The target was a WcaF family extracellular polysaccharide biosynthesis acetyltransferase from Bacteroidales. Its binding site centred on a hydrophobic helix and a nearby loop rich in aromatic residues and lysines.

Target sequence: LLRIFGAKIGKNVIIKNNVGIKFPWKITIGDNVWLGEYVWIDNIDKVEIENDVCISQGALLLTGNHDYTKPTFNYRNAPIYIEEGAWIGAKTVVCPGVKVHSHAILTVGSIATKDLETYSIYQGNPAVKIRNRIIN

Starting 68-residue minibinder: SSEAEIQATLDVLWKMMYEYLKGFYPDPIAALETGANAGSDSQKRFKAFMEDIKPDFLANQRKRILAQ

A model of the two together, with the target as the first chain:
């Protein structure tokens, strides 16, 4: 269905139940990607997800920004890039314009407001680097 | 394919897109902005949103149809 709307989706992509992609024609998803249940991708601007990315249950990828407390039209858009091997934890938020670099981890419940460095683990709201990711 | 066939295809695709997005209504962000009460304004917001995106959706789909 998503490909019918123009989504570019690679091989071995698992999209679990209740995953929503608001603008399918603006998303590119690579190979071997996992989108967990209730992941919501509000991609009014471009979202690119590279190979081997895992986006866990309930994560929010938001490319548009509203004043959270006000119903204003001052809407700012910026793309999101999730590079190869990155892991986006459950119930996290990735804010507009954030680039999650290769093999970065955004830990469960965290809010990414700035780019995440490669092979780095980020935690909190706003998320900050807490250690390097070590892959043996 | 003729312009009439292209337009018919676009009409079908738009109806499918409309029902697809309606299934996520209200979306998680709209729920946060209005709290638990998405009331009568929610339908108005959804309809306005759909009208806003329609030209971009149709332009993209037309390009894809013409490119095969």
């Amino acid at each position: 269905l998503l490909r019918i709307f123009g989504a570019k989706i690679g091989k071995n992509v698992i999209i679990k139940n209740n995953v929503g992609i608001k603008f399918p024609w603006k998303i590119t998803i690579g190979d071997n990607v996992w989108l967990g249940e209730y992941v919501w991708i509000d991609n009014i601007d471009k979202v690119e997800i590279e190979n081997d990315v895992c986006i866990s249950q309930g994560a929010l990828l938001l490319t548009g920004n509203h004043d959270y407390t006000k119903p204003t039209f001052n809407y700012r858009n910026a793309p999101i890039y999730i590079e190869e091997g990155a892991w986006i934890g459950a119930k996290t938020v990735v804010c507009p314009g954030v680039k999650v670099h290769s093999h970065a981890i955004l830990t469960v419940g965290s809010i990414a407001t700035k780019d995440l460095e490669t092979y780095s683990i980020y935690q909190g709201n706003p998320a900050v680097k807490i250690r390097n990711r070590i892959i043996n | 394919s003729s312009e009439a066939e292209i337009q018919a295809t676009l009409d079908v695709l738009w109806k499918m897109m409309y029902e697809y997005l309606k299934g996520f209504y209200p979306d998680p962000i709209a729920a946060l902005e209005t709290g638990a009460n998405a009331g009568s304004d929610s339908q108005k917001r959804f309809k306005a949103f759909m009208e806003d995106i329609k030209p971009d959706f149709l332009a993209n789909q037309r390009k894809r149809i013409l490119a095969q």

Binder helices 1 and 3 initially covered target F5 and the loop around W25, while helix 2 reached target W40. All structures and binding effects were computed and, however credible, were not measured. Every substitution was in the binder, and each mutant was compared with the baseline, the best design up to that point.

## Mutant 1

With F57→G, the modelled interface deteriorated sharply. The phenylalanine had rested against target F5 and W25, and the mutant could not be placed reliably. Glycine probably left a hydrophobic cavity and loosened helix 3.

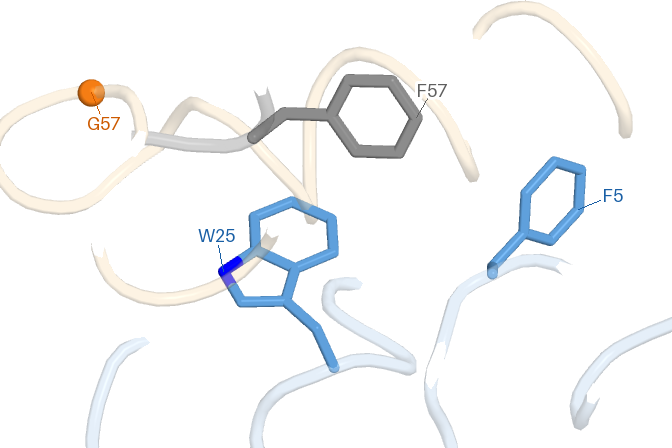
F57→G overlaid on the earlier pose, with the old side chain in gray, the new residue in orange and target F5 and W25 in blue. Throughout, dashed lines are the polar contacts of just the one model drawn; only those that persist from model to model count as bonds in the text.

## Mutant 2

P28→L, F49→Y and R64→H together weakened predicted binding. In the baseline, P28 met target W40, F49 met target K22 and F23, and R64 hydrogen-bonded to the target backbone at R3 and I4. The new arrangement was uncertain, although histidine may have been too short to replace arginine.

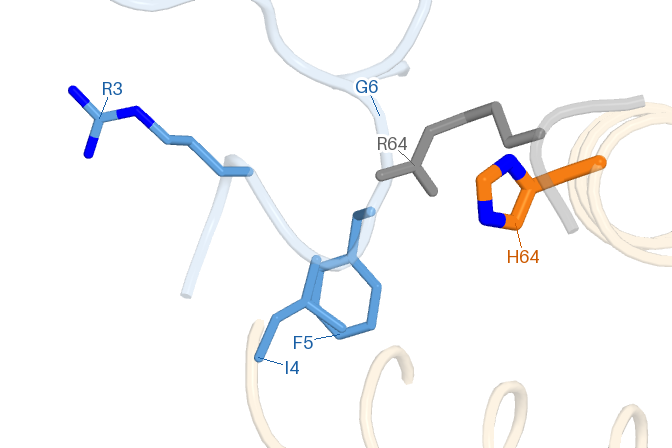
R64→H beside target R3, I4, F5 and G6.

## Mutant 3

Y20→H, F24→L and F57→H made binding far less likely, by the model. The original rings had covered target residues including L2, F5, W25 and W40, and Y20 had hydrogen-bonded to the target I21 backbone. No dependable pose emerged, perhaps because smaller side chains filled this surface poorly.

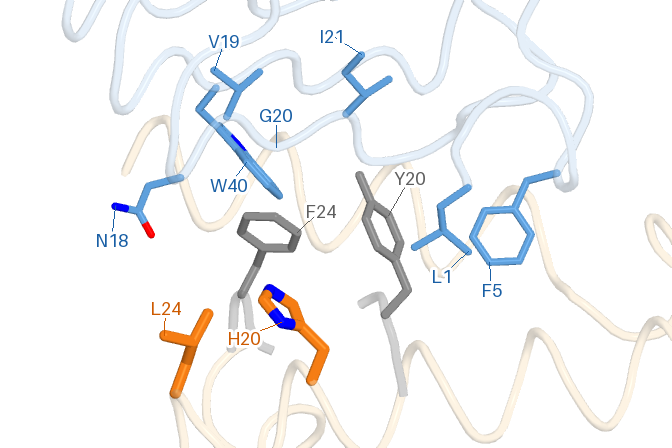
Y20→H and F24→L overlaid on the earlier pose, near target F5, G20, I21 and W40.

## Mutant 4

The mutant carrying L13→A, I29→T and Q61→E was predicted to bind more weakly. L13 had grazed target I4 and F5, I29 had contacted target L62, and Q61 had hydrogen-bonded to the target F5 backbone. The pose became uncertain, possibly through losing hydrophobic bulk, a hydrogen-bond donor or both.

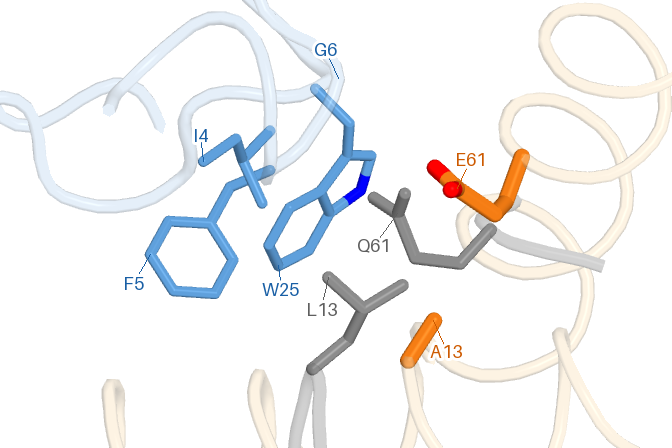
Q61→E and L13→A with target I4, F5, G6 and W25.

## Mutant 5

Q61→H caused the modelled interface to deteriorate. Its contacts could not be assigned, but the rigid imidazole presumably failed to reproduce the glutamine's hydrogen bond to the target F5 backbone.

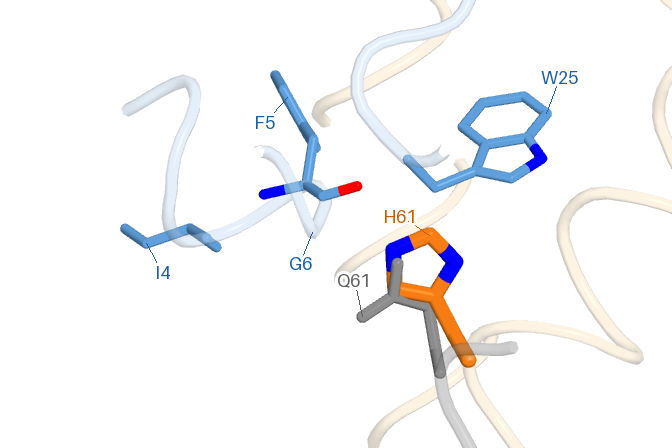
Q61→H near target I4, F5, G6 and W25.

## Mutant 6

Predicted binding weakened with L32→N, N60→L and R64→D. L32 had no persistent target partner, N60 had touched target W25, and R64 had bonded to the backbone of target R3 and I4. The mutant's placement was unresolved, but carbonyls at a helix end generally suit a positive donor better than an aspartate.

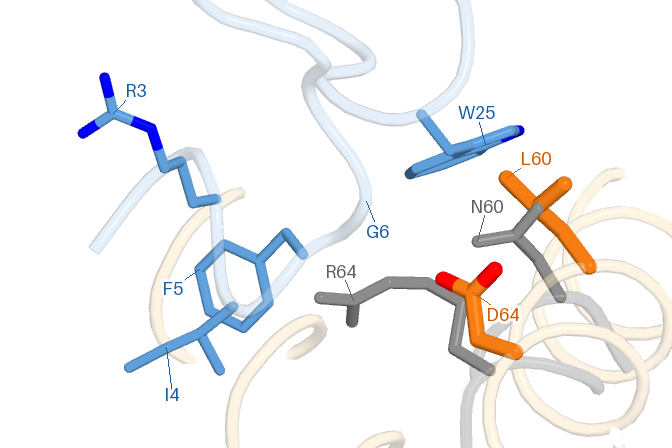
R64→D and N60→L with target R3, I4, F5, G6 and W25.

## Mutant 7

F49→V left the design much less likely to bind, by the model. The ring had lain against target K22 and F23, and no reliable pose remained without it. Valine was probably too short for this surface, and its branching also suits helices poorly.

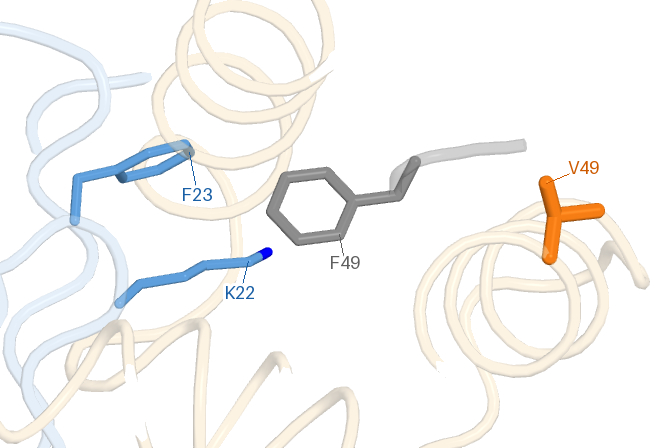
F49→V overlaid on the earlier pose, beside target K22 and F23.

## Mutant 8

Y20→F was predicted to bind far more weakly. Tyrosine had contacted target L2 and F5 while hydrogen-bonding to the target I21 backbone. Removing only its hydroxyl left the complex poorly defined, suggesting that this bond helped to position the binder.

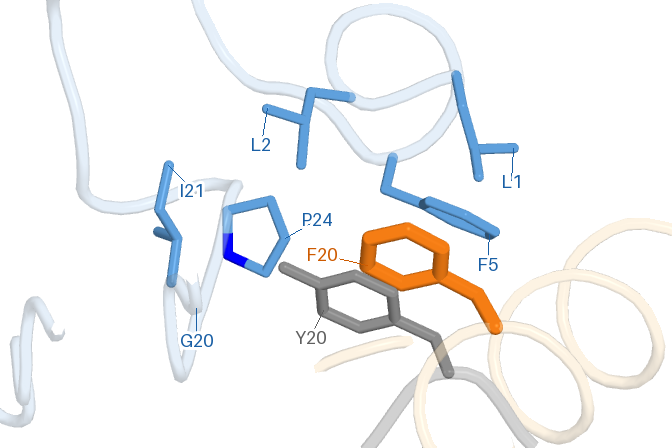
Y20→F among target L1, L2, F5, G20, I21 and P24.

## Mutant 9

With Q61→L, the model rated binding as less likely. No clear pose was found, and leucine's side chain cannot hydrogen-bond to the target F5 backbone. Like the glutamate and histidine results, this was consistent with a preference for glutamine's flexible amide.

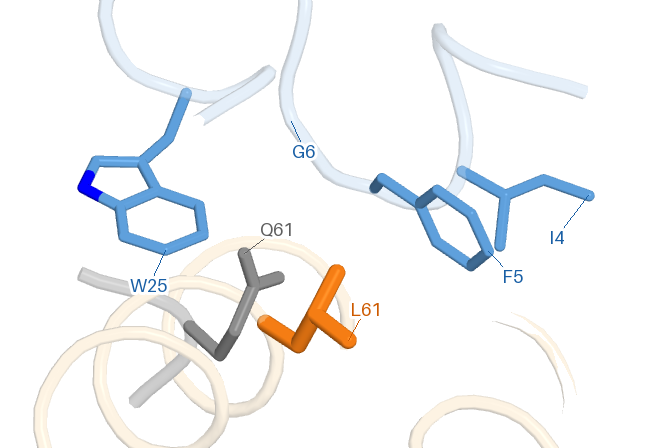
Q61→L near target I4, F5, G6 and W25.

## Mutant 10

L21→Q, P28→E and N60→H greatly improved the modelled interface, and all three entered the baseline. Q21 replaced a nonpolar contact with hydrogen bonds to the backbone and side chain of target K22. E28 gave up the proline's contact with target W40, while H60 stayed against target W25.

Elsewhere, binder Y20 gained target L1 and P24, binder F24 exchanged target V19 for K22, and binder D27 lost its salt bridge to target K22 and its contact with W40. The new hydrogen bonds were a plausible cause of the gain, but no substitution was tested alone.

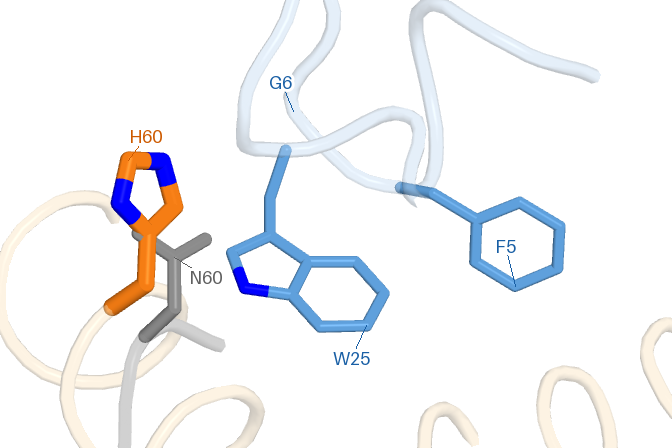
N60→H beside target F5, G6 and W25.

## Mutant 11

Y20→L, F57→L and R64→A sharply reduced predicted binding. They removed rings that had flanked target F5, along with hydrogen bonds to the target backbone at I21, R3 and I4. Any of these losses could explain why the binder no longer had a well-defined position.

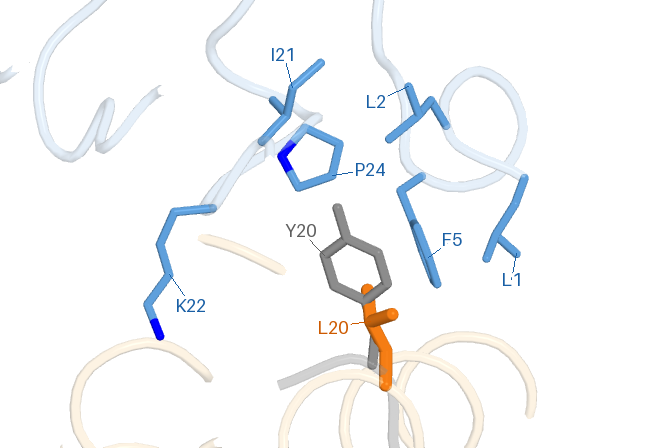
Y20→L overlaid on the earlier pose, among target L1, L2, F5, I21, K22 and P24.

## Mutant 12

V12→A left the modelled interface essentially unchanged and was not retained. Neither side chain made lasting contact with the target, which probably explained the tolerance.

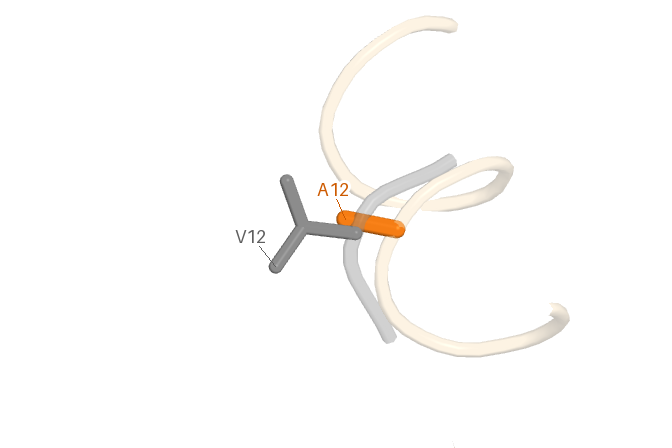
V12→A, with no target residue close enough to draw.

## Mutant 13

By the model, F24→R made binding far less likely. Phenylalanine had sat against target K22 and W40, whereas the mutant had no trustworthy pose. Arginine probably sacrificed aromatic packing while bringing positive charge close to the lysine.

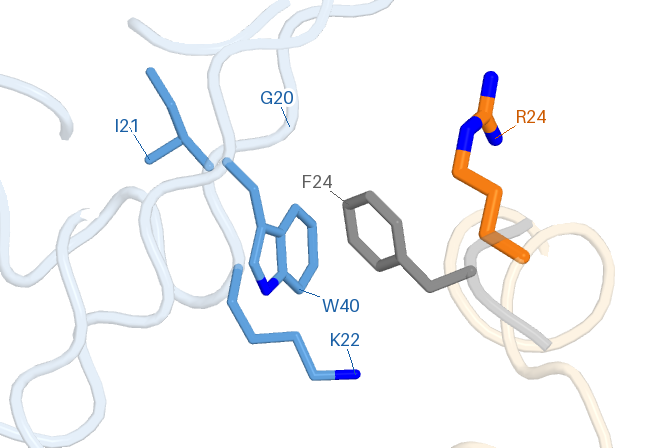
F24→R overlaid on the earlier pose, near target G20, I21, K22 and W40.

## Mutant 14

The modelled interface deteriorated severely with L13→F, Y20→E and F24→Q. L13 had been peripheral, but Y20 and F24 had covered target residues including F5, P24 and W40. The new contacts were indeterminate, though polar side chains presumably matched this hydrophobic patch poorly.

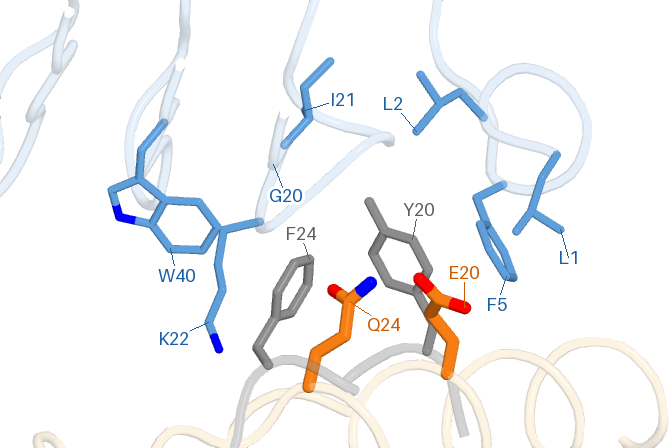
Y20→E and F24→Q overlaid on the earlier pose, near target L2, F5, I21, K22 and W40.

## Mutant 15

P55→K was predicted to bind more tightly and became the baseline. Neither residue consistently touched the target, so the effect was probably indirect, perhaps through relieving a proline distortion in helix 3. Binder E28 now lay against target Y68 and hydrogen-bonded to it, and binder F24 reached target I21. Binder Y20 lost target L1, binder F49 lost target K22, and binder Q61 lost its bond to the target F5 backbone.

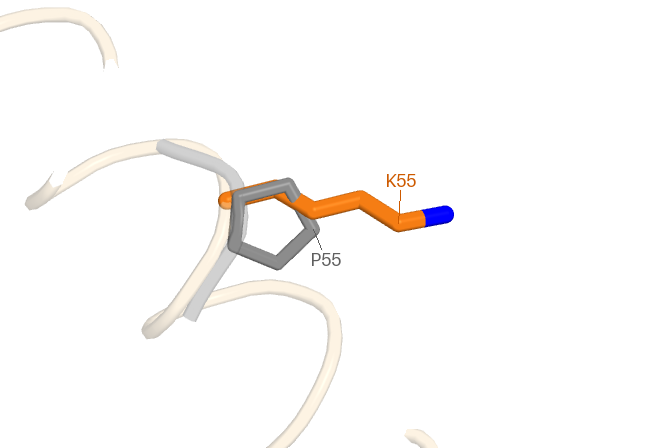
P55→K, with no target residue near enough to show.

## Mutant 16

Y25→L, F46→H and H60→W gave much weaker predicted binding. Y25 had hydrogen-bonded to target K22 and contacted target Y68, whereas leucine only brushed K22. H46 also lost target Y68, while W60 kept the contacts with target G6 and W25. Binder F24 and E28 lost packing as well. Withdrawal from target Y68 and K22 may have mattered, but the substitutions were not separated.

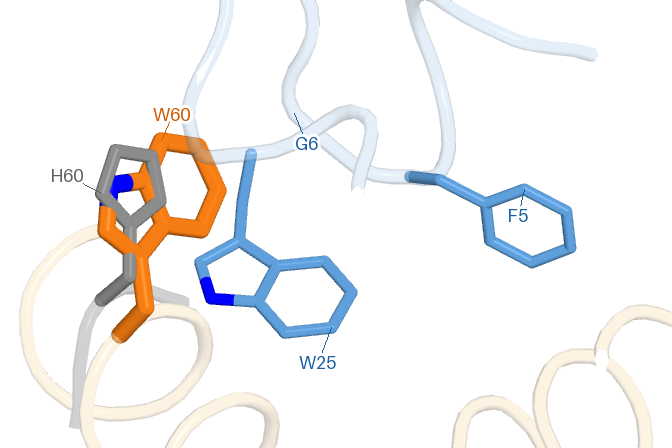
H60→W beside target F5, G6 and W25.

## Mutant 17

Combining Q21→S, F24→M and R64→A made the design much less likely to bind, by the model. Q21 and R64 had bonded to the target backbone, and F24 had nestled among target G20, I21, K22 and W40. Shorter side chains and the missing ring may each have contributed to the lack of a settled pose.

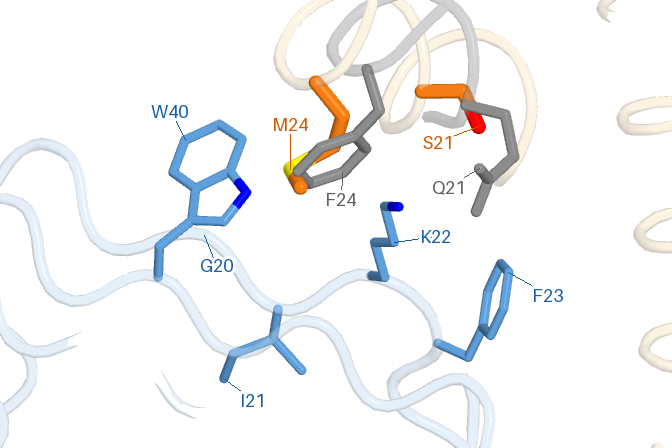
F24→M and Q21→S with target G20, I21, K22, F23 and W40.

## Mutant 18

With E28→L, S42→D and F46→Y, the modelled interface deteriorated. L28 still touched target Y68 but lost the hydrogen bond, D42 remained marginal, and Y46 contacted target T69 as well as Y68. Among other shifts, binder R45 parted from target Y68 and binder F49 from target F23. The losses apparently outweighed the gains.

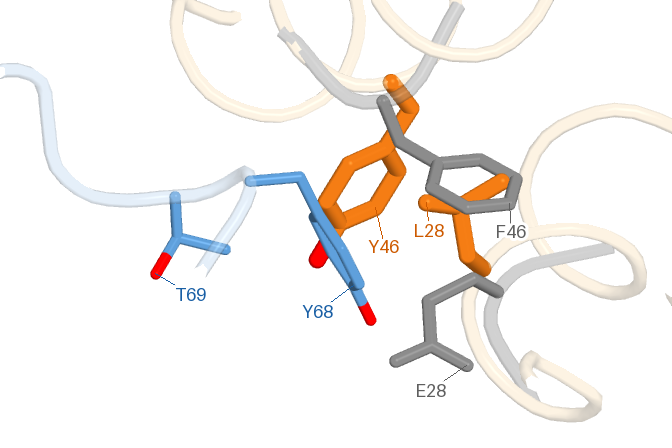
F46→Y and E28→L beside target Y68 and T69.

## Mutant 19

Predicted binding was about the same with R45→E, and the baseline was kept. Arginine had contacted target Y68 and T69 and bonded to the T69 backbone, whereas glutamate only skimmed Y68. Binder Q61 switched its backbone bond from target I4 to F5. The arginine's contacts therefore seemed dispensable.

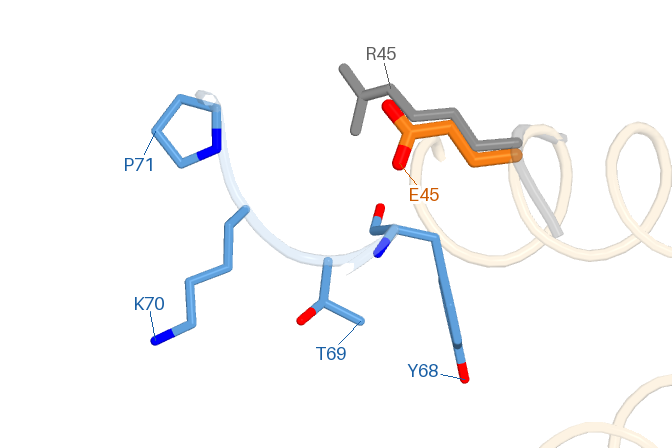
R45→E near target Y68, T69, K70 and P71.

## Final design and target preferences

The best design was mutant 15, which carried L21→Q, P28→E, P55→K and N60→H and was predicted to bind far more tightly than the start.

Final sequence: SSEAEIQATLDVLWKMMYEYQKGFYPDEIAALETGANAGSDSQKRFKAFMEDIKKDFLAHQRKRILAQ

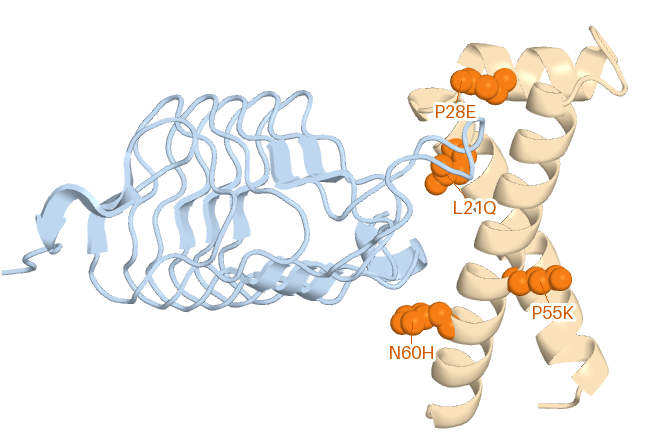
The final complex, with the target in pale blue, the binder in pale orange and side chains that differ from the start as orange spheres.

The predictions favored an aromatic core on the binder: Y20 against target F5 and P24 with its hydroxyl bonded to the I21 backbone, F24 against target K22 and W40, F49 against target F23, and F57 against target F5 and W25. A single substitution at each was very costly. Binder M16, M17 and I53 added hydrophobic contacts and binder D56 paired with target K26, though none was varied.

Around this core, the predictions favored hydrogen bonds to the target backbone from binder Q61 and, on evidence from combined substitutions only, Q21 and R64. Similarly indirect evidence supported binder Y25, E28 and F46 around target Y68, and binder H60 beside target W25. Lysine was preferred to proline at binder position 55, while positions 12 and 45 tolerated the changes tried. The changes to avoid, by the model, were shrinking the core aromatics or making them charged, removing the Y20 hydroxyl, and replacing the donors that reached the end of the target's hydrophobic helix.